The binder, an antibody Fv, covers a stretch of an archaeal HIT family protein made of a short helix near the N terminus, the loop that follows it, and neighboring loops. All structures and outcomes here are model predictions, so experiments might show different effects.

Target sequence: MTSRESCLLCQIIGNKIPSYKVYEDDLTLAVLDVNGANPGHCFVMPKEHYPIIEQVPDDVLGNLFIVANKISSAIFETLKVQGTNIFVRNGVPAGQTVAHFMVNVIPRQENDGVNLQWKPKQLSEEEVSTIELKLKEEIKNTGVQKIEKTEKPESAPKEVVTQSTPAIDDEDDYFMKQLRRIP

Starting design: VH: EVQLVQSGAEVKKPGDSLKISCKGSGYTSKNNVFGWVRQKPGKGLEWMGIIFRETSYTRYSPSSLGQVSISVDKSISTAYLQWSSLKASDTAMYYCARERLSLGGFSDSSTIMYWGQGTLVTVSS VL: QSVLTQPPSVSAAPGQKVTISCSGSNSFSIGAGISWYQQLPETAPKLLIYENSKRPSGIPDRFSGSKSGTSATLGITGLQTGDEADYYCGTLDADSLHLVFGTGTKVTVL

This is the structural model for those sequences.
Amino acid sequence: MTSRESCLLCQIIGNKIPSYKVYEDDLTLAVLDVNGANPGHCFVMPKEHYPIIEQVPDDVLGNLFIVANKISSAIFETLKVQGTNIFVRNGVPAGQTVAHFMVNVIPRQENDGVNLQWKPKQLSEEEVSTIELKLKEEIKNTGVQKIEKTEKPESAPKEVVTQSTPAIDDEDDYFMKQLRRIP
Amino acid sequence: EVQLVQSGAEVKKPGDSLKISCKGSGYTSKNNVFGWVRQKPGKGLEWMGIIFRETSYTRYSPSSLGQVSISVDKSISTAYLQWSSLKASDTAMYYCARERLSLGGFSDSSTIMYWGQGTLVTVSS
Amino acid sequence: QSVLTQPPSVSAAPGQKVTISCSGSNSFSIGAGISWYQQLPETAPKLLIYENSKRPSGIPDRFSGSKSGTSATLGITGLQTGDEADYYCGTLDADSLHLVFGTGTKVTVL
Repeated sequence: MTSRESCLLCQIIGNKIPSYKVYEDDLTLAVLDVNGANPGHCFVMPKEHYPIIEQVPDDVLGNLFIVANKISSAIFETLKVQGTNIFVRNGVPAGQTVAHFMVNVIPRQENDGVNLQWKPKQLSEEEVSTIELKLKEEIKNTGVQKIEKTEKPESAPKEVVTQSTPAIDDEDDYFMKQLRRIP
Repeated sequence: EVQLVQSGAEVKKPGDSLKISCKGSGYTSKNNVFGWVRQKPGKGLEWMGIIFRETSYTRYSPSSLGQVSISVDKSISTAYLQWSSLKASDTAMYYCARERLSLGGFSDSSTIMYWGQGTLVTVSS
Repeated sequence: QSVLTQPPSVSAAPGQKVTISCSGSNSFSIGAGISWYQQLPETAPKLLIYENSKRPSGIPDRFSGSKSGTSATLGITGLQTGDEADYYCGTLDADSLHLVFGTGTKVTVL
């Protein structure tokens, strides 16, 4: 069984599982969350199966947030709410429960019972500065190499070896490890 | 208000075909899911599979795949469990279930909200 | 295939409390919601607890559920003779997206 076949959201996208669709194009589907935080809670997802944000192509990712913005605007017009939260739960410790990337759009009103607050943690200036430097270095290394397209005009063939690379990247493995953590 | 009414008990021989039914009534939604659970004599509950009423999409447990067929008639809101050739090991109580899938947000879950009364199937020579 | 392990039996006198554990291996998703089902003798099961701790209408509050890590617990306080039954936990298996039942626990009222 492939990860797509076991993914309930892929079955929703393929119309095997019914849904309350609020937006659809060739690349994107948005549906109502039937057990959502508030009336009108939606999630916006790519039709292709990407488990986490790091695996979503940049152009697809950008379009998902454009669609989330359209839905948020429609929520303001139709439900007359006072705000929306637009956010992603990326990884099990962050609340991700399905290994299919999605953007949540939650309509908000005063005293609606949704609590997205946290207690601030105090860090010393040295701790903050250390984190700043570490993040800047890692982002610089990653960003510098991201899209050096190889401009392979034709290179059709390179098909096989990528599968068993210690590429270490098994979306199923990552998600399964996250699901096993203690809440 | 949700009710699941199953067909009556069956006494069969090995090799017989059989189709048992479960008629659902009451509240329904697009995520209306019929499930089947078996319980062999003296044993625990074993999930067999589900079918989505609207699309007829099915999923089977490993032990049920290729052994039984789950189907639905949407017009009368009735799910079916069908064998082409019964075995003595198919002797069991078969429960129809209304499952609720909870997708999104904070957790995925599948819960049997309502159970049918059961259909006893006895397969003996 | 994933297995949810429960003790085979527990017992207590009327009025006492019993607890029933439900444990999964690290290879299945305990992070999904846990449900509990009661099966009285010769009857169909019924839903007792869903989404770890929620009670459907009509279930008395002496039935409670909780979940911690890869383990879940059903508690029954004020044990009554009518509580003598088999109890099953259930959860969604993340690998297969199938519903998996626990092995079952017989509660005996002494």

Numbering is sequential along each chain. Binder residues are marked heavy or light, and every design is made from the running best and compared with it.

## Heavy Y57N

What happens when heavy Y57N puts a small amide in CDR-H2, where tyrosine rests against target Q11, K16 and I17?

The modelled interaction gets weaker, and the design is dropped. The model cannot place it reliably, but asparagine is probably too short to cover the surface that the ring spans.

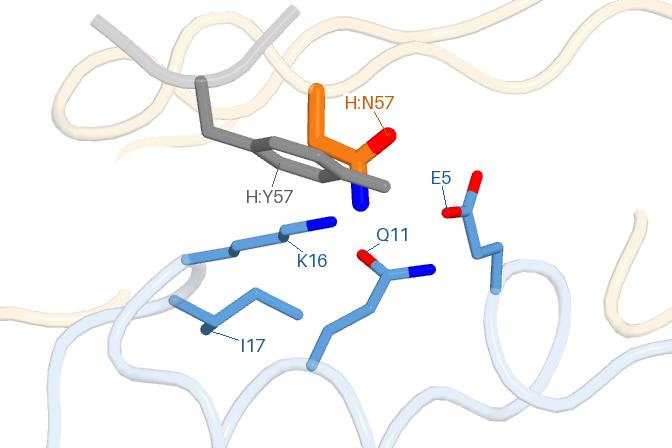
Heavy Y57N beside target Q11, K16 and I17, with the old side chain gray, the new one orange and target residues blue. Only one of the repeated predictions is pictured each time, with dashes for its possible hydrogen bonds; a bond that most other predictions lack is treated as absent in the text.

## Heavy L103E

How does heavy L103E fare in CDR-H3, where leucine lies against L8 and I12 of the target helix?

It ranks worse, with an uncertain binding geometry. A carboxylate against these hydrocarbon side chains would likely give up water without gaining a polar partner.

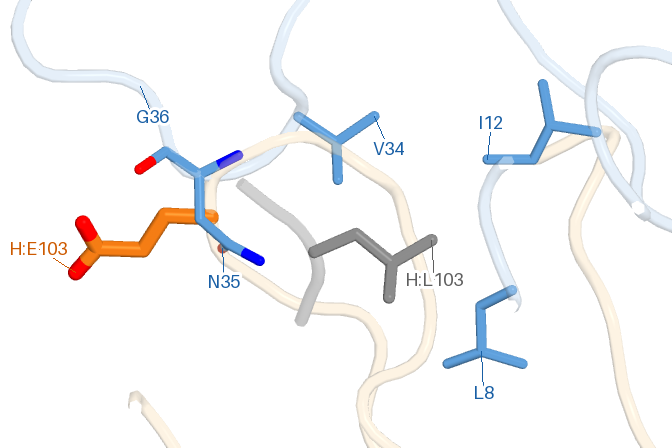
Heavy L103E with target L8, I12 and V34.

## Heavy N31F/F106L

What comes of heavy N31F/F106L, given that the asparagine in CDR-H1 only grazes target P18 and V34, and the phenylalanine in CDR-H3 only brushes target R89?

The pair is predicted to boost binding and becomes the running best. The binder shifts: heavy F31 lies on target P18, S19 and Y20, while heavy L106 meets target F87, I106, V114 and L116. Heavy D108 also gains contact with target T97, and light I30 with target P93. Added nonpolar packing is a plausible cause, though neither substitution can be credited alone.

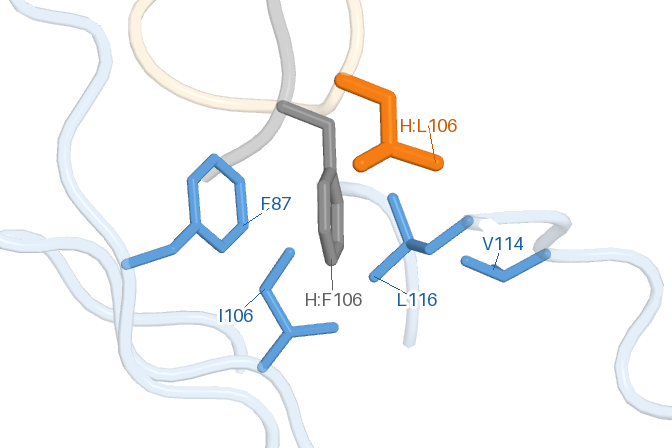
Heavy F106L with target F87, I106, V114 and L116.

## Heavy G104N

What does heavy G104N do at a CDR-H3 glycine that makes only faint contact with target H41, R89, M102 and N104?

It is computed to be unfavorable, and no dependable pose emerges. Glycine may be needed because space is tight, or because the loop bends in a way that other residues resist.

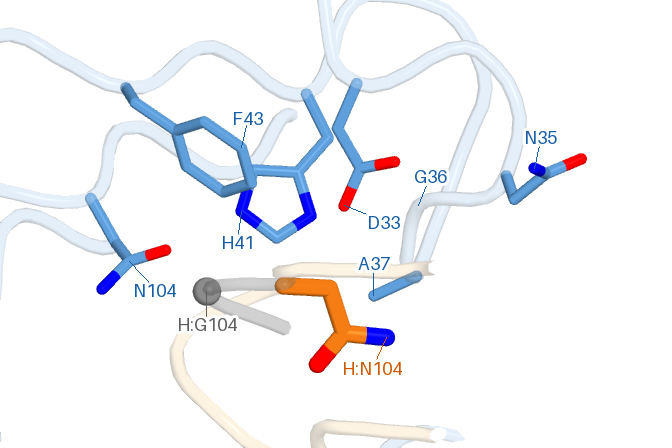
Heavy G104N with target D33, H41, F43 and N104.

## Heavy G104W

And how does heavy G104W, which gives that same lightly touching glycine a large aromatic side chain, compare?

It also ranks worse, with its placement unresolved. Since an amide and an aromatic ring both lose ground, room or backbone shape probably matters more than polarity.

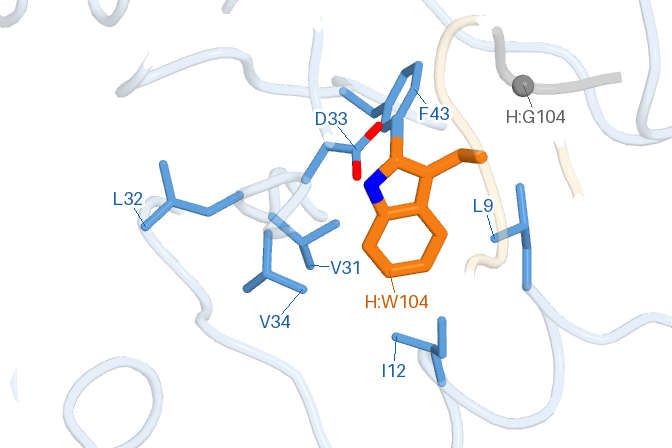
Heavy G104W with target L9, I12, D33 and F43.

## Heavy F52H/G105N

What follows from heavy F52H/G105N, where the CDR-H2 phenylalanine covers target I17 and P18 and the glycine backbone hydrogen-bonds to target R89?

The modelled interaction gets much weaker, leaving no trustworthy pose. Histidine may suit the nonpolar patch poorly, or asparagine may distort CDR-H3; the two effects cannot be separated.

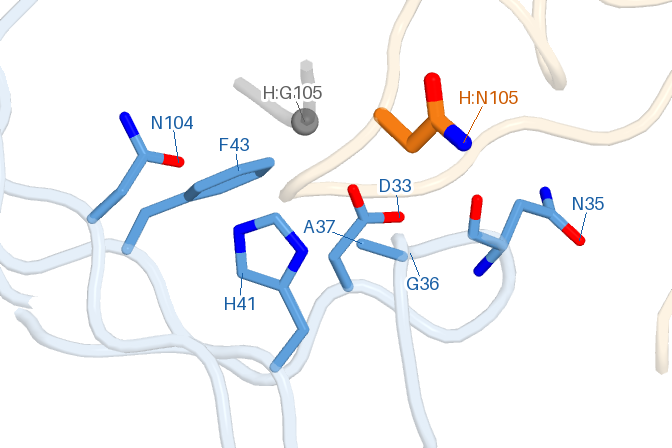
Heavy G105N with target D33, N35, H41 and N104.

## Heavy F31I/F52Q

Heavy F31 contacts target P18, S19 and Y20, and heavy F52 contacts target I17 and P18, so what is the effect of heavy F31I/F52Q?

It is predicted to diminish binding sharply, and the model finds no convincing arrangement. Aromatic faces pack well against proline, and losing both rings around target P18 may be the cost, though their shares are unknown.

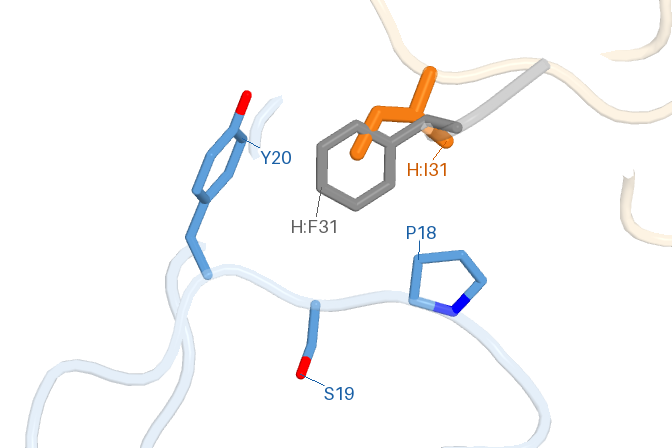
Heavy F31I with target P18, S19 and Y20.

## Heavy S102Y/D108V with light L97I

How do heavy S102Y/D108V and light L97I work together? The serine hydrogen-bonds to the backbone of target N35. The aspartate forms a salt bridge with target R89 and a hydrogen bond with target T97. The leucine, in CDR-L3, touches target L8 and V98.

The design ranks better and is carried forward. Heavy Y102 lies against target V34 and N35, heavy V108 just reaches target T97 and V98, and light I97 keeps target L8. Elsewhere, heavy R59 gains a hydrogen bond to the backbone of target E5, heavy F31 reaches target V34 and heavy L103 meets target I12, while heavy R100 loses its packing on target N35. Broader packing may outweigh the lost salt bridge, but no single substitution is isolated.

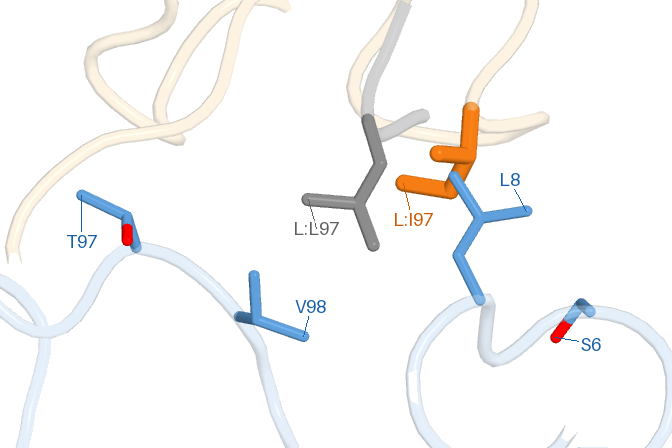
Light L97I with target S6, L8, T97 and V98.

## Heavy K30R

What does heavy K30R change, where lysine lies along target P18 and Y20 and hydrogen-bonds to the backbone of target S19?

The ranking is about the same, so lysine stays. Arginine keeps the hydrogen bond and the contact with target Y20, though not P18. Either long, basic side chain seems able to do the job.

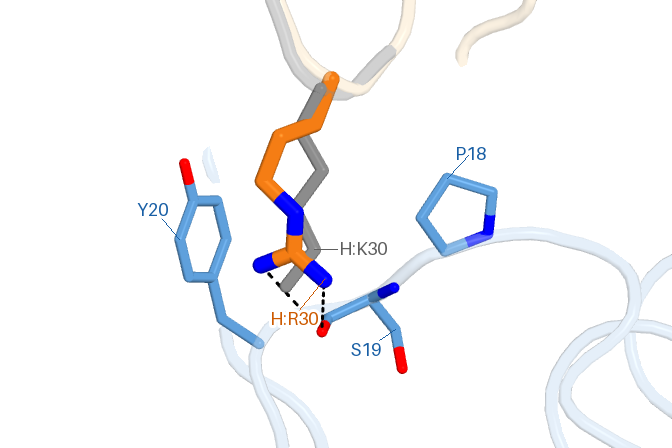
Heavy K30R with target P18, S19 and Y20.

## Heavy F52G/L101T

Where does heavy F52G/L101T land, when the phenylalanine sits on target I17 and P18 and the leucine on target L8?

It is computed to be strongly unfavorable, and its pose is uncertain. Both substitutions remove nonpolar surface, so either could be responsible. Replacing heavy F52 has now accompanied a large predicted loss each time, although always alongside another change.

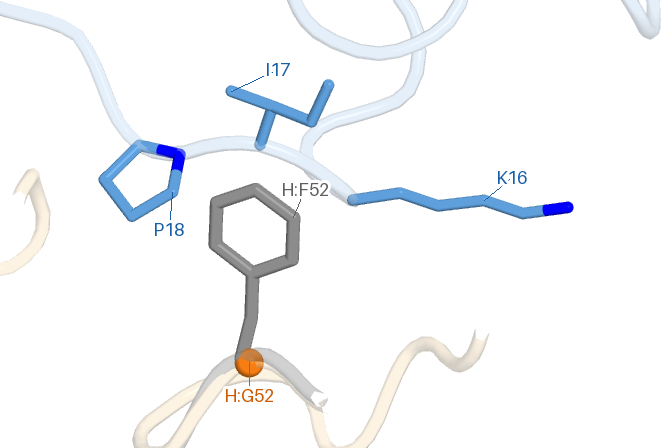
Heavy F52G with target K16, I17 and P18.

## Heavy Y57N revisited

How does heavy Y57N behave in the current running best, where tyrosine still contacts target Q11, K16 and I17?

This time it ranks far worse, again without a reliable placement. The substitutions made since apparently cannot make up for the missing ring.

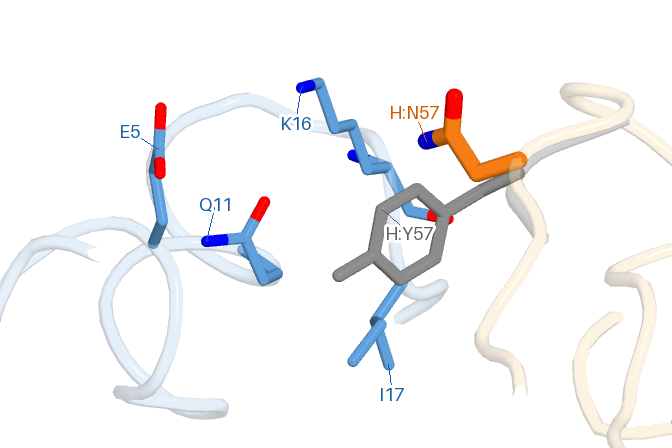
Heavy Y57N with target E5, Q11, K16 and I17.

## Heavy G105H

What results from heavy G105H, at a glycine whose backbone now hydrogen-bonds to target D33 and N104?

The substitution is predicted to diminish binding. Histidine hydrogen-bonds to target D33, H41 and N104, and its backbone to target D33 and T97, but neighboring heavy L106 loses target H41 and F87. A side chain here may displace the loop, which would also fit the earlier design containing heavy G105N. Extra hydrogen bonds need not repay lost packing.

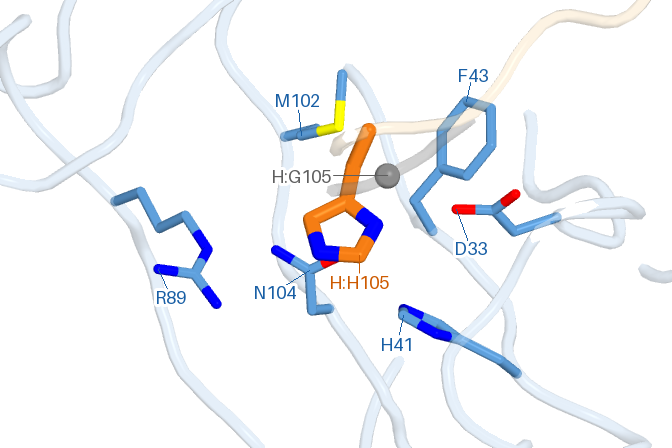
Heavy G105H with target D33, H41, R89 and N104.

## Heavy G104A with light I30T

What about heavy G104A with light I30T, where the glycine skims target D33, F43 and M102, and the CDR-L1 isoleucine skims target T97?

The modelled interaction becomes far weaker, with no clear pose. The faint original contacts explain little. Even a methyl group may be too much at heavy 104, consistent with the other replacements there, but the light substitution could contribute too.

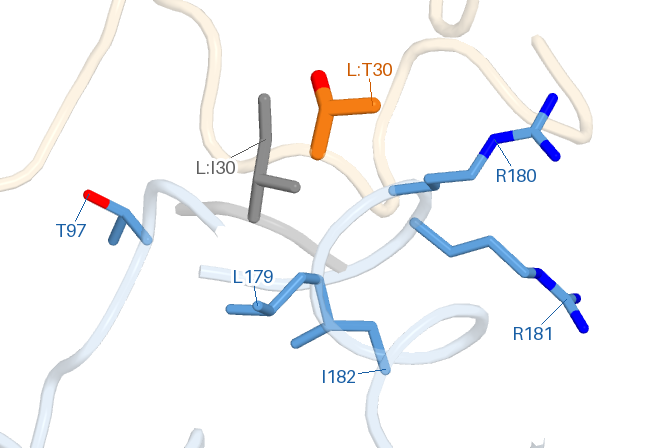
Light I30T with target T97, L179, R180 and I182.

## Heavy L103V

What is the effect of heavy L103V, shortening a side chain that now touches target L8, L9 and I12?

It is predicted to boost binding greatly and becomes the running best. The pose shifts, valine keeps target L8 and I12, and heavy F31 loses target V34. These contacts do not explain the gain. Perhaps valine lets the loop seat better while preserving the nonpolar character that glutamate lacked.

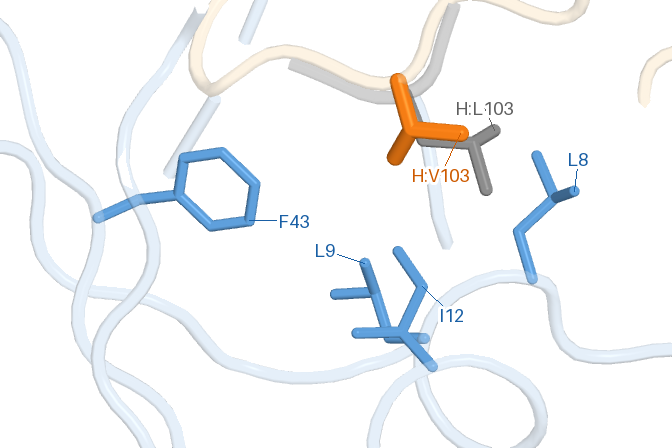
Heavy L103V with target L8, L9, I12 and F43.

## Light A94V

How does light A94V fare at a CDR-L3 alanine with no consistent target contact?

The modelled interaction gets stronger, and the substitution is kept. Valine reaches target T97 and V98, so its added methyl groups probably cover surface that alanine could not.

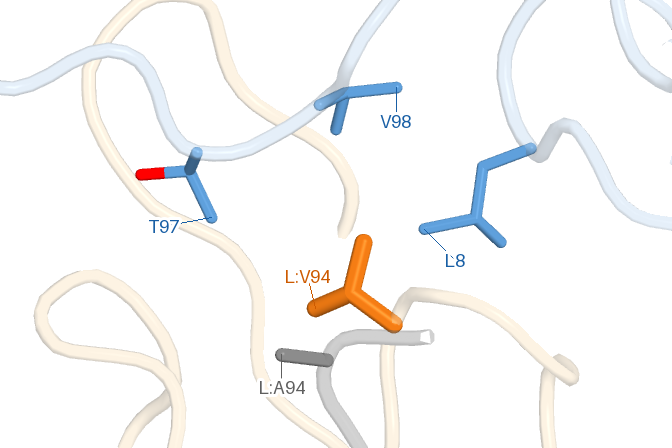
Light A94V with target L8, T97 and V98.

## The final design

The overall best carries heavy N31F/S102Y/L103V/F106L/D108V and light A94V/L97I. It ranks far better than the start, and its interface is predicted with confidence.

Final sequence: VH: EVQLVQSGAEVKKPGDSLKISCKGSGYTSKFNVFGWVRQKPGKGLEWMGIIFRETSYTRYSPSSLGQVSISVDKSISTAYLQWSSLKASDTAMYYCARERLYVGGLSVSSTIMYWGQGTLVTVSS VL: QSVLTQPPSVSAAPGQKVTISCSGSNSFSIGAGISWYQQLPETAPKLLIYENSKRPSGIPDRFSGSKSGTSATLGITGLQTGDEADYYCGTLDVDSIHLVFGTGTKVTVL

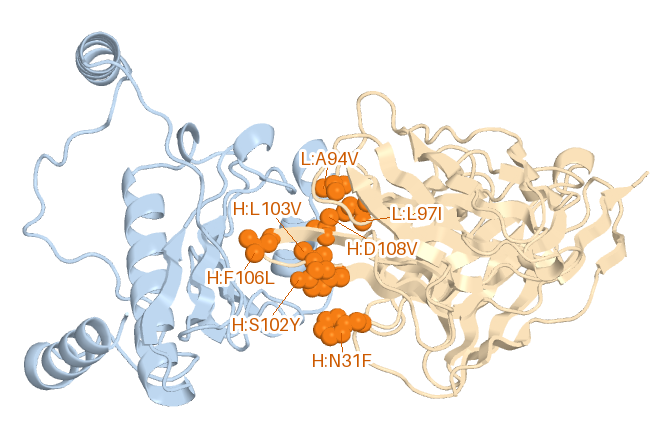
The whole final complex, with the target pale blue, the binder pale orange and side chains that differ from the start as orange spheres.

## What does this target want from a binder?

The predictions favor aromatic cover over target Q11 and K16 through Y20, supplied by heavy F31, F52 and Y57, with the most direct evidence for Y57. Backbone groups in this loop take hydrogen bonds from heavy T55 and from either lysine or arginine at heavy 30.

Around target L8 and I12, they favor aliphatic side chains: heavy L101, V103 and V108 and light I97, with valine clearly preferred at heavy 103. Light V94 extends the packing to target T97 and V98. Heavy Y102 packs and hydrogen-bonds along target D33 to N35, and heavy L106 rests on target H41, F87 and R89, though both arrived with other substitutions.

Glycine is favored at heavy 104 and 105, the latter bonding through its backbone to target D33 and N104. The predictions argue against adding side chains there, putting an acidic group against the helix's nonpolar face, or trading the aromatic rings for smaller or more polar residues.